# Nanobody swaps against a cullin neddylation domain

The target is a cullin neddylation domain-containing protein from Protostomia.

Target sequence: MGDCVQLRILRTQEAIVKILKMRKRLSNAQLQTELVEMLKNMFLPSKKLIKEQIEWLIEHKYMRRDEDSINVFVYMA

Starting nanobody (both chains are numbered sequentially): EVQLVESGGGLVQPGGSLRLSCAASGRTLSNFVLGWFRQAPGQEREFVALIEWDDGDTDYSDSAKGRFTISRDNAKNTVYLQMNSLKPEDTGVYFCAAQPADSTKPGYWGQGTQVTVSS

All structures and binding outcomes here are computed, and none has been measured.

## Mutant 1

Q: Binder Leu50 in CDR2 rests against target Ile70, and binder Thr58 makes a backbone hydrogen bond to target Lys51. How does predicted binding shift with leucine 50 to methionine plus threonine 58 to valine?

A: It shifts upward, and both swaps enter the running best. Met50 also reaches target Asn71, Val58 keeps the backbone bond, and binder Asp102 gains one to target Gln30. Either swap could be responsible.

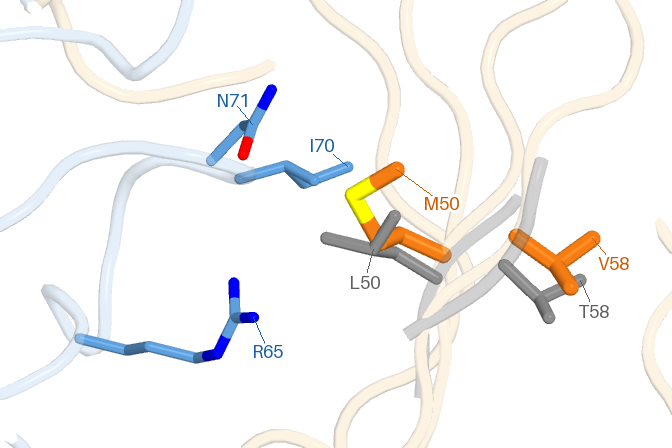
Leucine 50 to methionine and threonine 58 to valine near target Arg65, Ile70 and Asn71, with old side chains gray, new ones orange and target residues blue. Dashes in these pictures mark polar contacts in a single prediction; some don't hold up in repeat predictions, and the text doesn't count them.

## Mutant 2

Q: Binder Leu34 in CDR1 only grazes target Ile70. Is leucine 34 to glycine expected to increase affinity?

A: No; a decrease is expected. Glycine still grazes Ile70, but binder Glu52 loses its salt bridge to target Lys47. Leucine may support the nanobody's fold.

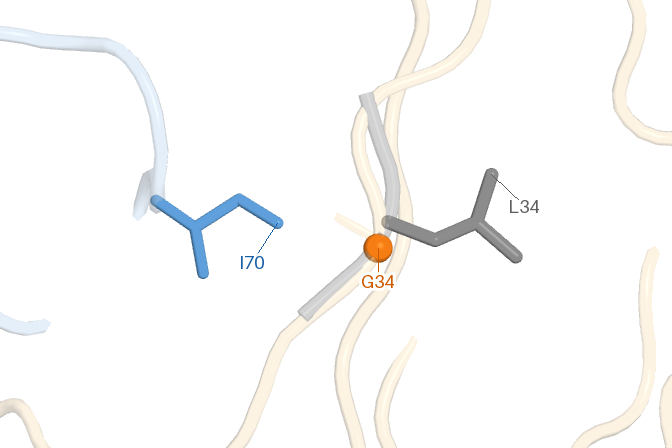
Leucine 34 to glycine near target Ile70.

## Mutant 3

Q: Binder Gly35 lightly touches target Ile70, and binder Glu52 pairs with target Lys47. With glycine 35 to isoleucine and glutamate 52 to tyrosine, does the modelled grip tighten?

A: Seemingly not; it loosens greatly, and no reliable pose emerges. Crowding or the lost charge could be responsible.

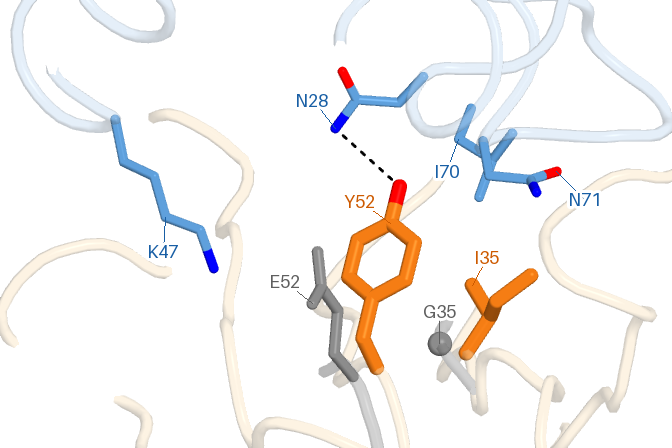
Glycine 35 to isoleucine and glutamate 52 to tyrosine near target Lys47 and Ile70.

## Mutant 4

Q: Binder Asp102 in CDR3 bonds to target Gln30 through its backbone. Does aspartate 102 to serine damage predicted binding?

A: It does. Serine merely brushes Gln30 and its neighbours, and binder Gly107 loses a backbone bond to target Asp68. Aspartate may help position the loop.

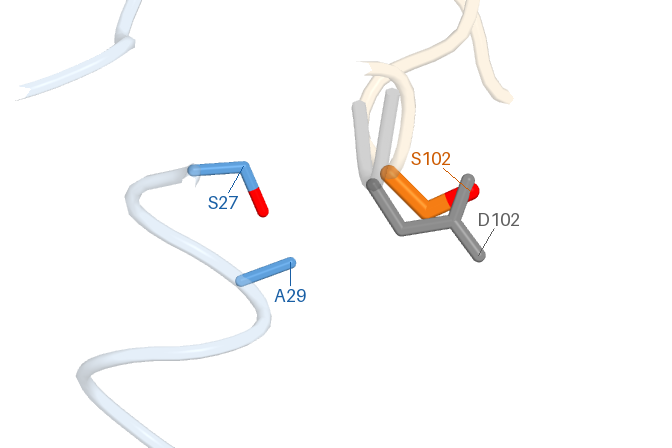
Aspartate 102 to serine near target Ser27 and Ala29.

## Mutant 5

Q: Binder Met50 touches target Ile70 and Asn71; binder Gln99 lies against target Ser69 and bonds to Ile70's backbone. Is methionine 50 to histidine with glutamine 99 to methionine predicted to strengthen or weaken binding?

A: To weaken it severely, leaving no trustworthy pose. Histidine may fit poorly, or the loss of glutamine's hydrogen-bonding amide may matter.

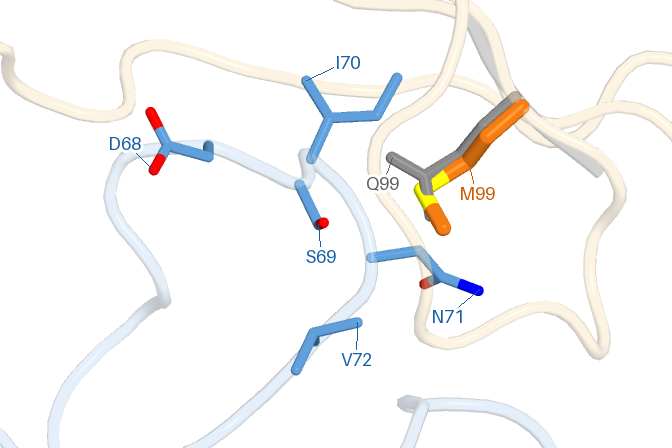
Glutamine 99 to methionine near target Ser69 and Ile70.

## Mutant 6

Q: Binder Asp57 in CDR2 forms salt bridges with target Lys47 and Lys51. Which way does aspartate 57 to glycine move predicted binding?

A: Downward. Glycine makes no lasting contact, suggesting that these positive lysines favor an acidic partner.

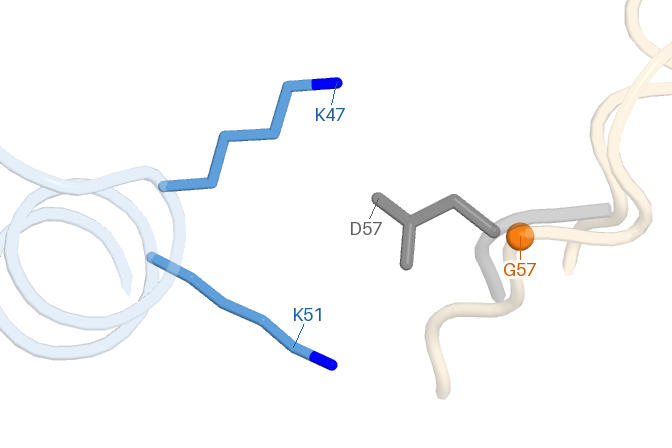
Aspartate 57 to glycine near target Lys47 and Lys51.

## Mutant 7

Q: Binder Asp57 pairs with those lysines, while binder Thr104 lies against target Leu26, Ser27 and Val72. Should aspartate 57 to tyrosine with threonine 104 to valine raise predicted affinity?

A: No; a large decrease is expected, with no dependable pose. Losing the acid plausibly contributes, though neither swap is isolated.

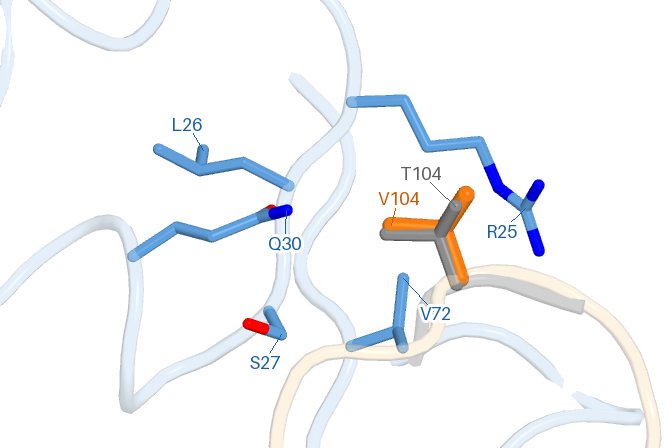
Threonine 104 to valine near target Leu26, Ser27 and Val72.

## Mutant 8

Q: Binder Val58 bonds to target Lys51 through its backbone. Does valine 58 to threonine give a tighter modelled hold?

A: Seemingly not; the grip loosens. That bond survives, but binder Asp102's bond to target Gln30 disappears. This reversal isolates valine as helpful, probably indirectly.

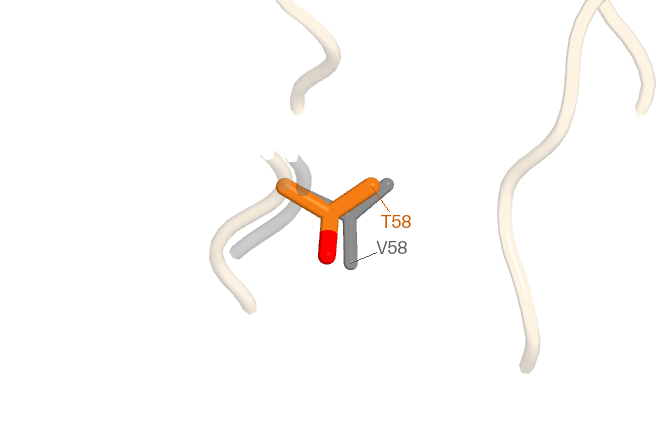
Valine 58 to threonine, with no target residue close enough to draw.

## Mutant 9

Q: Binder Gly35 just touches target Ile70. Does glycine 35 to aspartate harm predicted binding?

A: It does, badly, and the pose becomes uncertain. Since the isoleucine-bearing mutant also collapses, there may be little room for a side chain here.

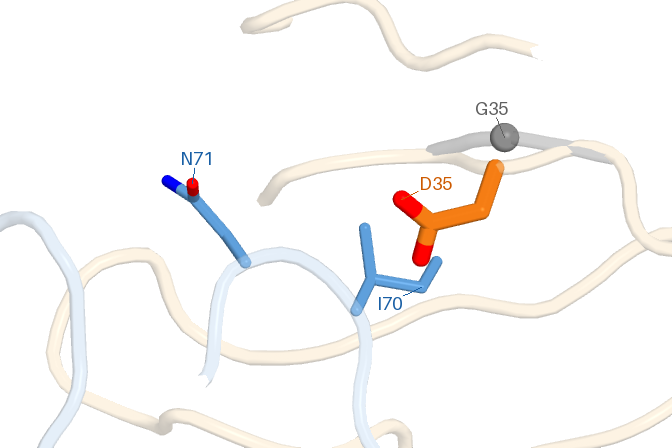
Glycine 35 to aspartate, laid onto the earlier design's pose, near target Ile70 and Asn71.

## Mutant 10

Q: Binder Ala98 grazes target Ile70, and binder Asp102 bonds to target Gln30. Is alanine 98 to tyrosine with aspartate 102 to histidine predicted to strengthen or weaken binding?

A: To weaken it sharply, with no convincing pose. Either ring might distort CDR3.

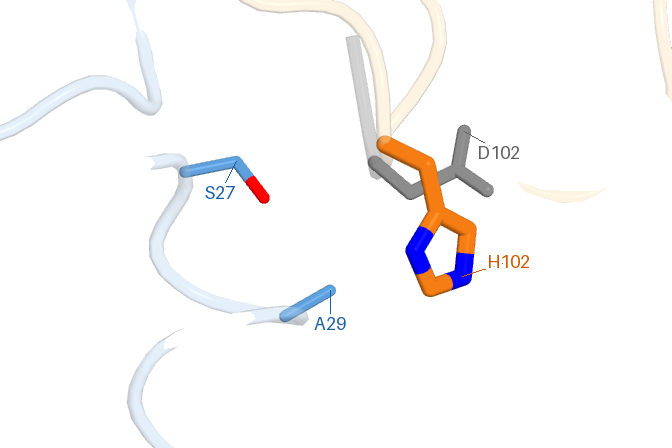
Aspartate 102 to histidine near target Ser27 and Ala29.

## Mutant 11

Q: Binder Lys105 in CDR3 makes a backbone bond to target Ser69. How does predicted binding shift with lysine 105 to serine?

A: It shifts downward. The bond persists, while binder Asp102's bond to target Gln30 is lost. The local contacts leave lysine's advantage unexplained.

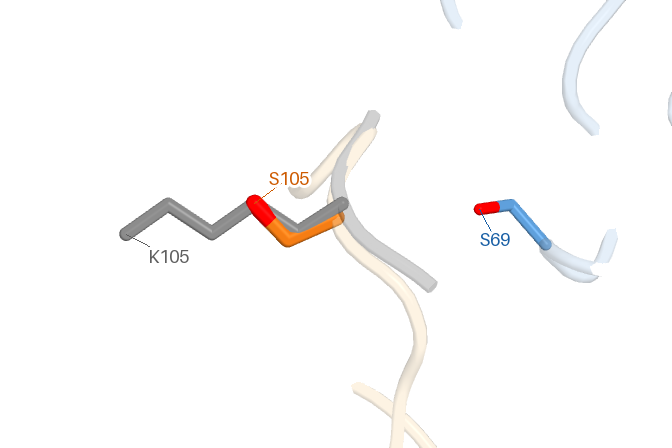
Lysine 105 to serine near target Ser69.

## Mutant 12

Q: Binder Ser103 brushes target Ser27 and Val72. Is serine 103 to histidine expected to increase affinity?

A: No; a steep decrease is expected, and no credible pose remains. The ring is perhaps too large beside these target strands.

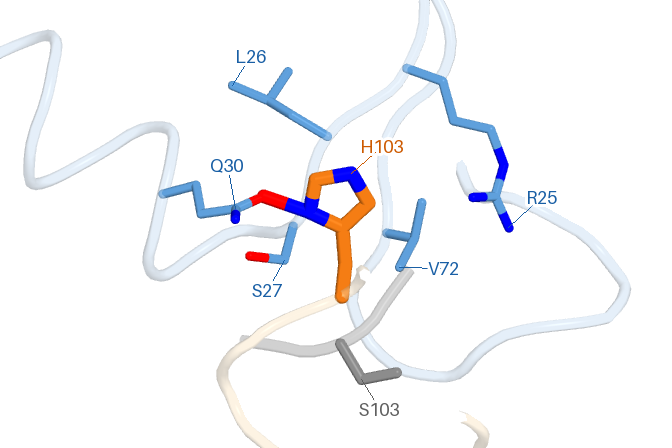
Serine 103 to histidine near target Ser27 and Val72.

## Mutant 13

Q: Binder Asp57 pairs with target Lys47 and Lys51; binder Pro106 skims target Asp68 and Ser69. With aspartate 57 to isoleucine and proline 106 to alanine, does the modelled grip tighten?

A: Seemingly not; it loosens drastically, without a reliable pose. Lost salt bridges, a floppier CDR3 or both could explain this.

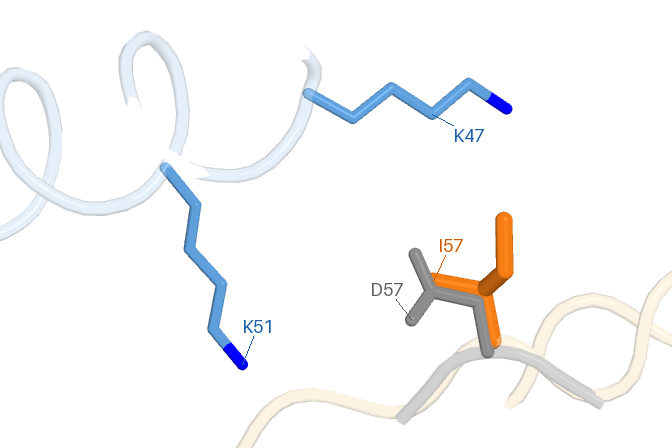
Aspartate 57 to isoleucine near target Lys47 and Lys51.

## Mutant 14

Q: Binder Gly107 in CDR3 shares a backbone-to-backbone bond with target Asp68. Does glycine 107 to asparagine damage predicted binding?

A: It doesn't; binding improves, and Asn107 joins the running best. It keeps that bond, nestles against target Ser69 and Ile70, and adds bonds to the Asp68 and Ile70 backbones. Its small amide seems well matched to this loop's exposed backbone.

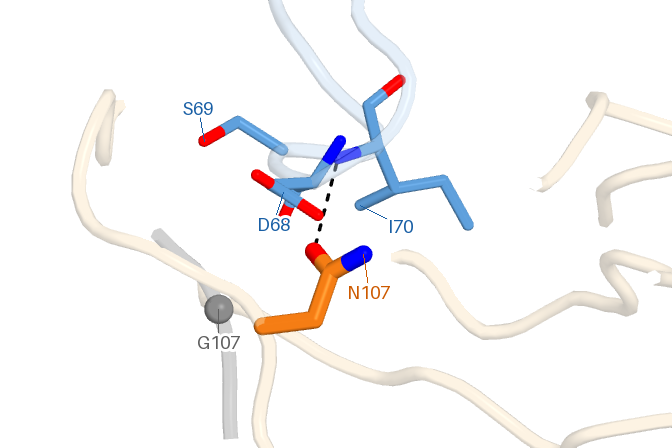
Glycine 107 to asparagine near target Asp68, Ser69 and Ile70.

## Mutant 15

Q: Binder Thr104 touches target Ser27 and Val72 and makes a backbone bond to target Ser69. Is threonine 104 to isoleucine predicted to strengthen or weaken binding?

A: Neither; it stays about the same, and the running best keeps threonine. Isoleucine makes the same contacts, so the hydroxyl appears dispensable.

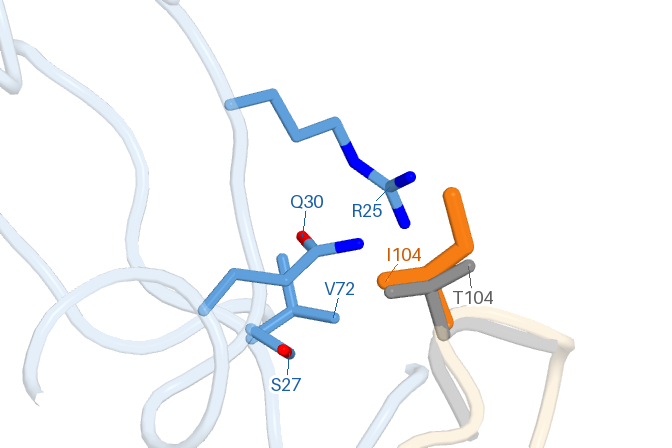
Threonine 104 to isoleucine near target Ser27 and Val72.

## Mutant 16

Q: Binder Val33 in CDR1 sits against target Ile70. Which way does valine 33 to phenylalanine move predicted binding?

A: Far downward, with no trustworthy pose. The ring probably crowds Ile70.

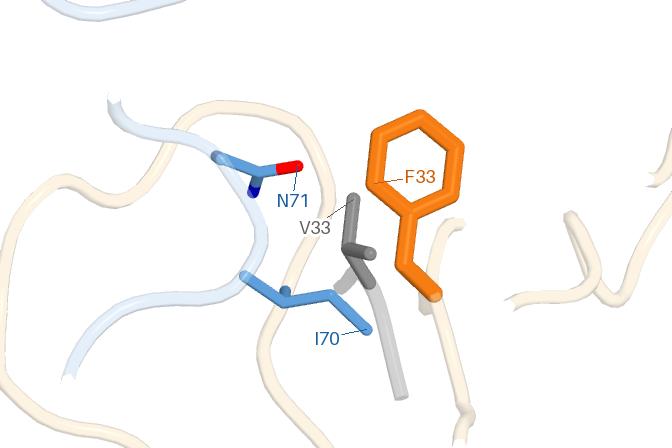
Valine 33 to phenylalanine near target Ile70 and Asn71.

## Mutant 17

Q: Binder Asp59 pairs with target Arg65 but sits near the like-charged target Glu55; binder Asn107 bonds to target Asp68 and Ile70. Is aspartate 59 to tryptophan with asparagine 107 to histidine expected to increase affinity?

A: No; a large decrease is expected. Trp59 trades the salt bridge for contact with target Lys51 and Ile54, and His107 makes no stable contact. Either loss could matter.

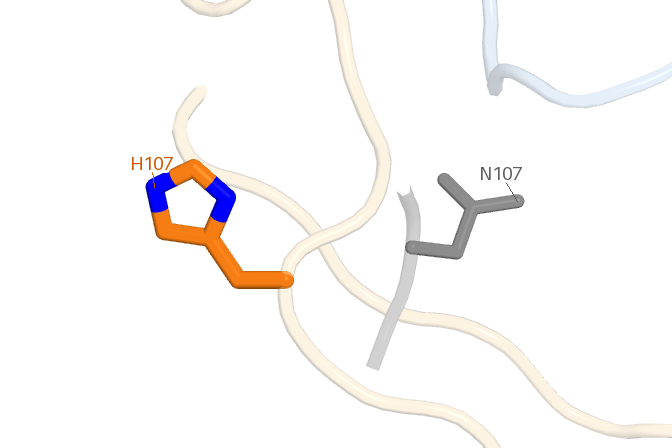
Asparagine 107 to histidine, with the old binder laid onto the new pose and no target residue close enough to draw.

## Mutant 18

Q: Binder Met50 now touches only target Ile70. Does methionine 50 to leucine give a tighter modelled hold?

A: Seemingly yes, and Leu50 returns to the running best. It also contacts target Asn71, and binder Asp102 regains its bond to target Gln30. Branched leucine may fit more snugly, suggesting that Val58 drove the first mutant's gain.

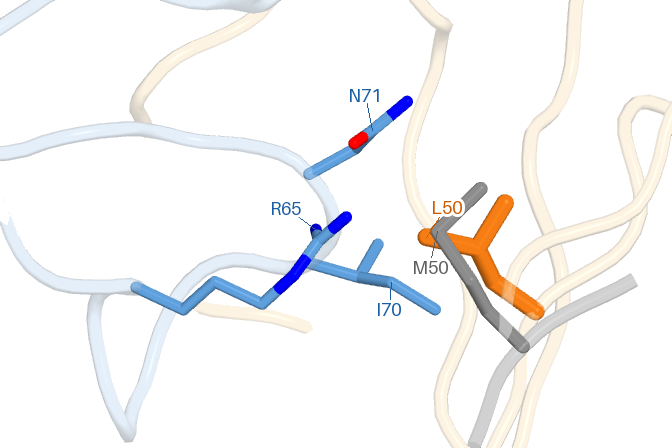
Methionine 50 to leucine near target Arg65, Ile70 and Asn71.

## Mutant 19

Q: Binder Leu50 lies against target Ile70 and Asn71. Does leucine 50 to tryptophan harm predicted binding?

A: It does, heavily. Tryptophan keeps only the Ile70 contact, and binder Asp102 lets go of target Gln30. The site likely prefers a medium-sized aliphatic side chain.

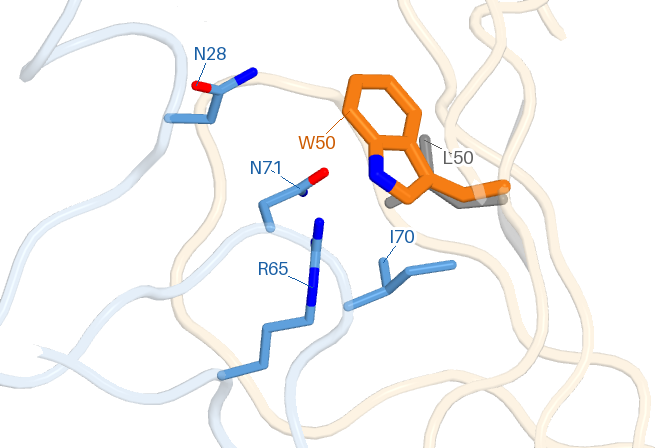
Leucine 50 to tryptophan near target Arg65, Ile70 and Asn71.

## What the target wants

Mutant 18 is the overall best, carrying threonine 58 to valine and glycine 107 to asparagine. It is predicted to bind far better than the start, with a confidently modelled interface.

Final sequence: EVQLVESGGGLVQPGGSLRLSCAASGRTLSNFVLGWFRQAPGQEREFVALIEWDDGDVDYSDSAKGRFTISRDNAKNTVYLQMNSLKPEDTGVYFCAAQPADSTKPNYWGQGTQVTVSS

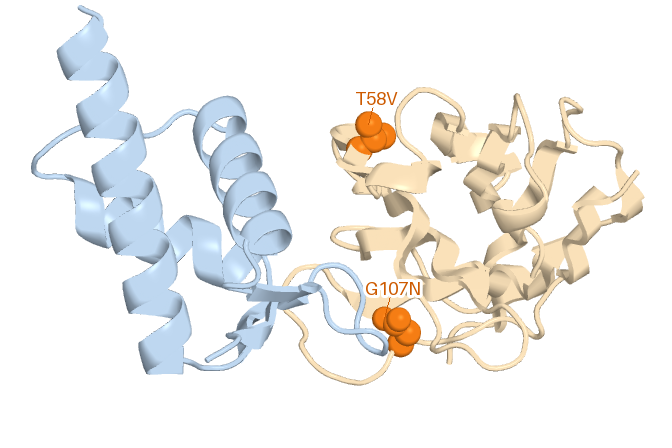
The final complex, with the target pale blue, the binder pale orange and side chains that differ from the start as orange spheres.

The predictions favor a close fit around the target loop from Glu67 to Asn71. Binder Val33, Phe37 and Leu50 give Ile70 a hydrophobic seat, while Asn107's amide bonds to the loop's backbone. Binder position 104 meets the neighbouring strands with either threonine or isoleucine.

They also favor complementary charges: binder Asp55 and Asp57 face target Lys47 and Lys51, binder Asp59 faces target Arg65, and binder Arg45 and Lys65 face target Asp68 and Glu55. Of these, only Asp57 is tested alone. Binder Leu34, Val58, Asp102 and Lys105 appear to help indirectly.

The predictions disfavor removing the acid at binder position 57, replacing Gly35, and placing bulky rings at positions 33, 50 or 103.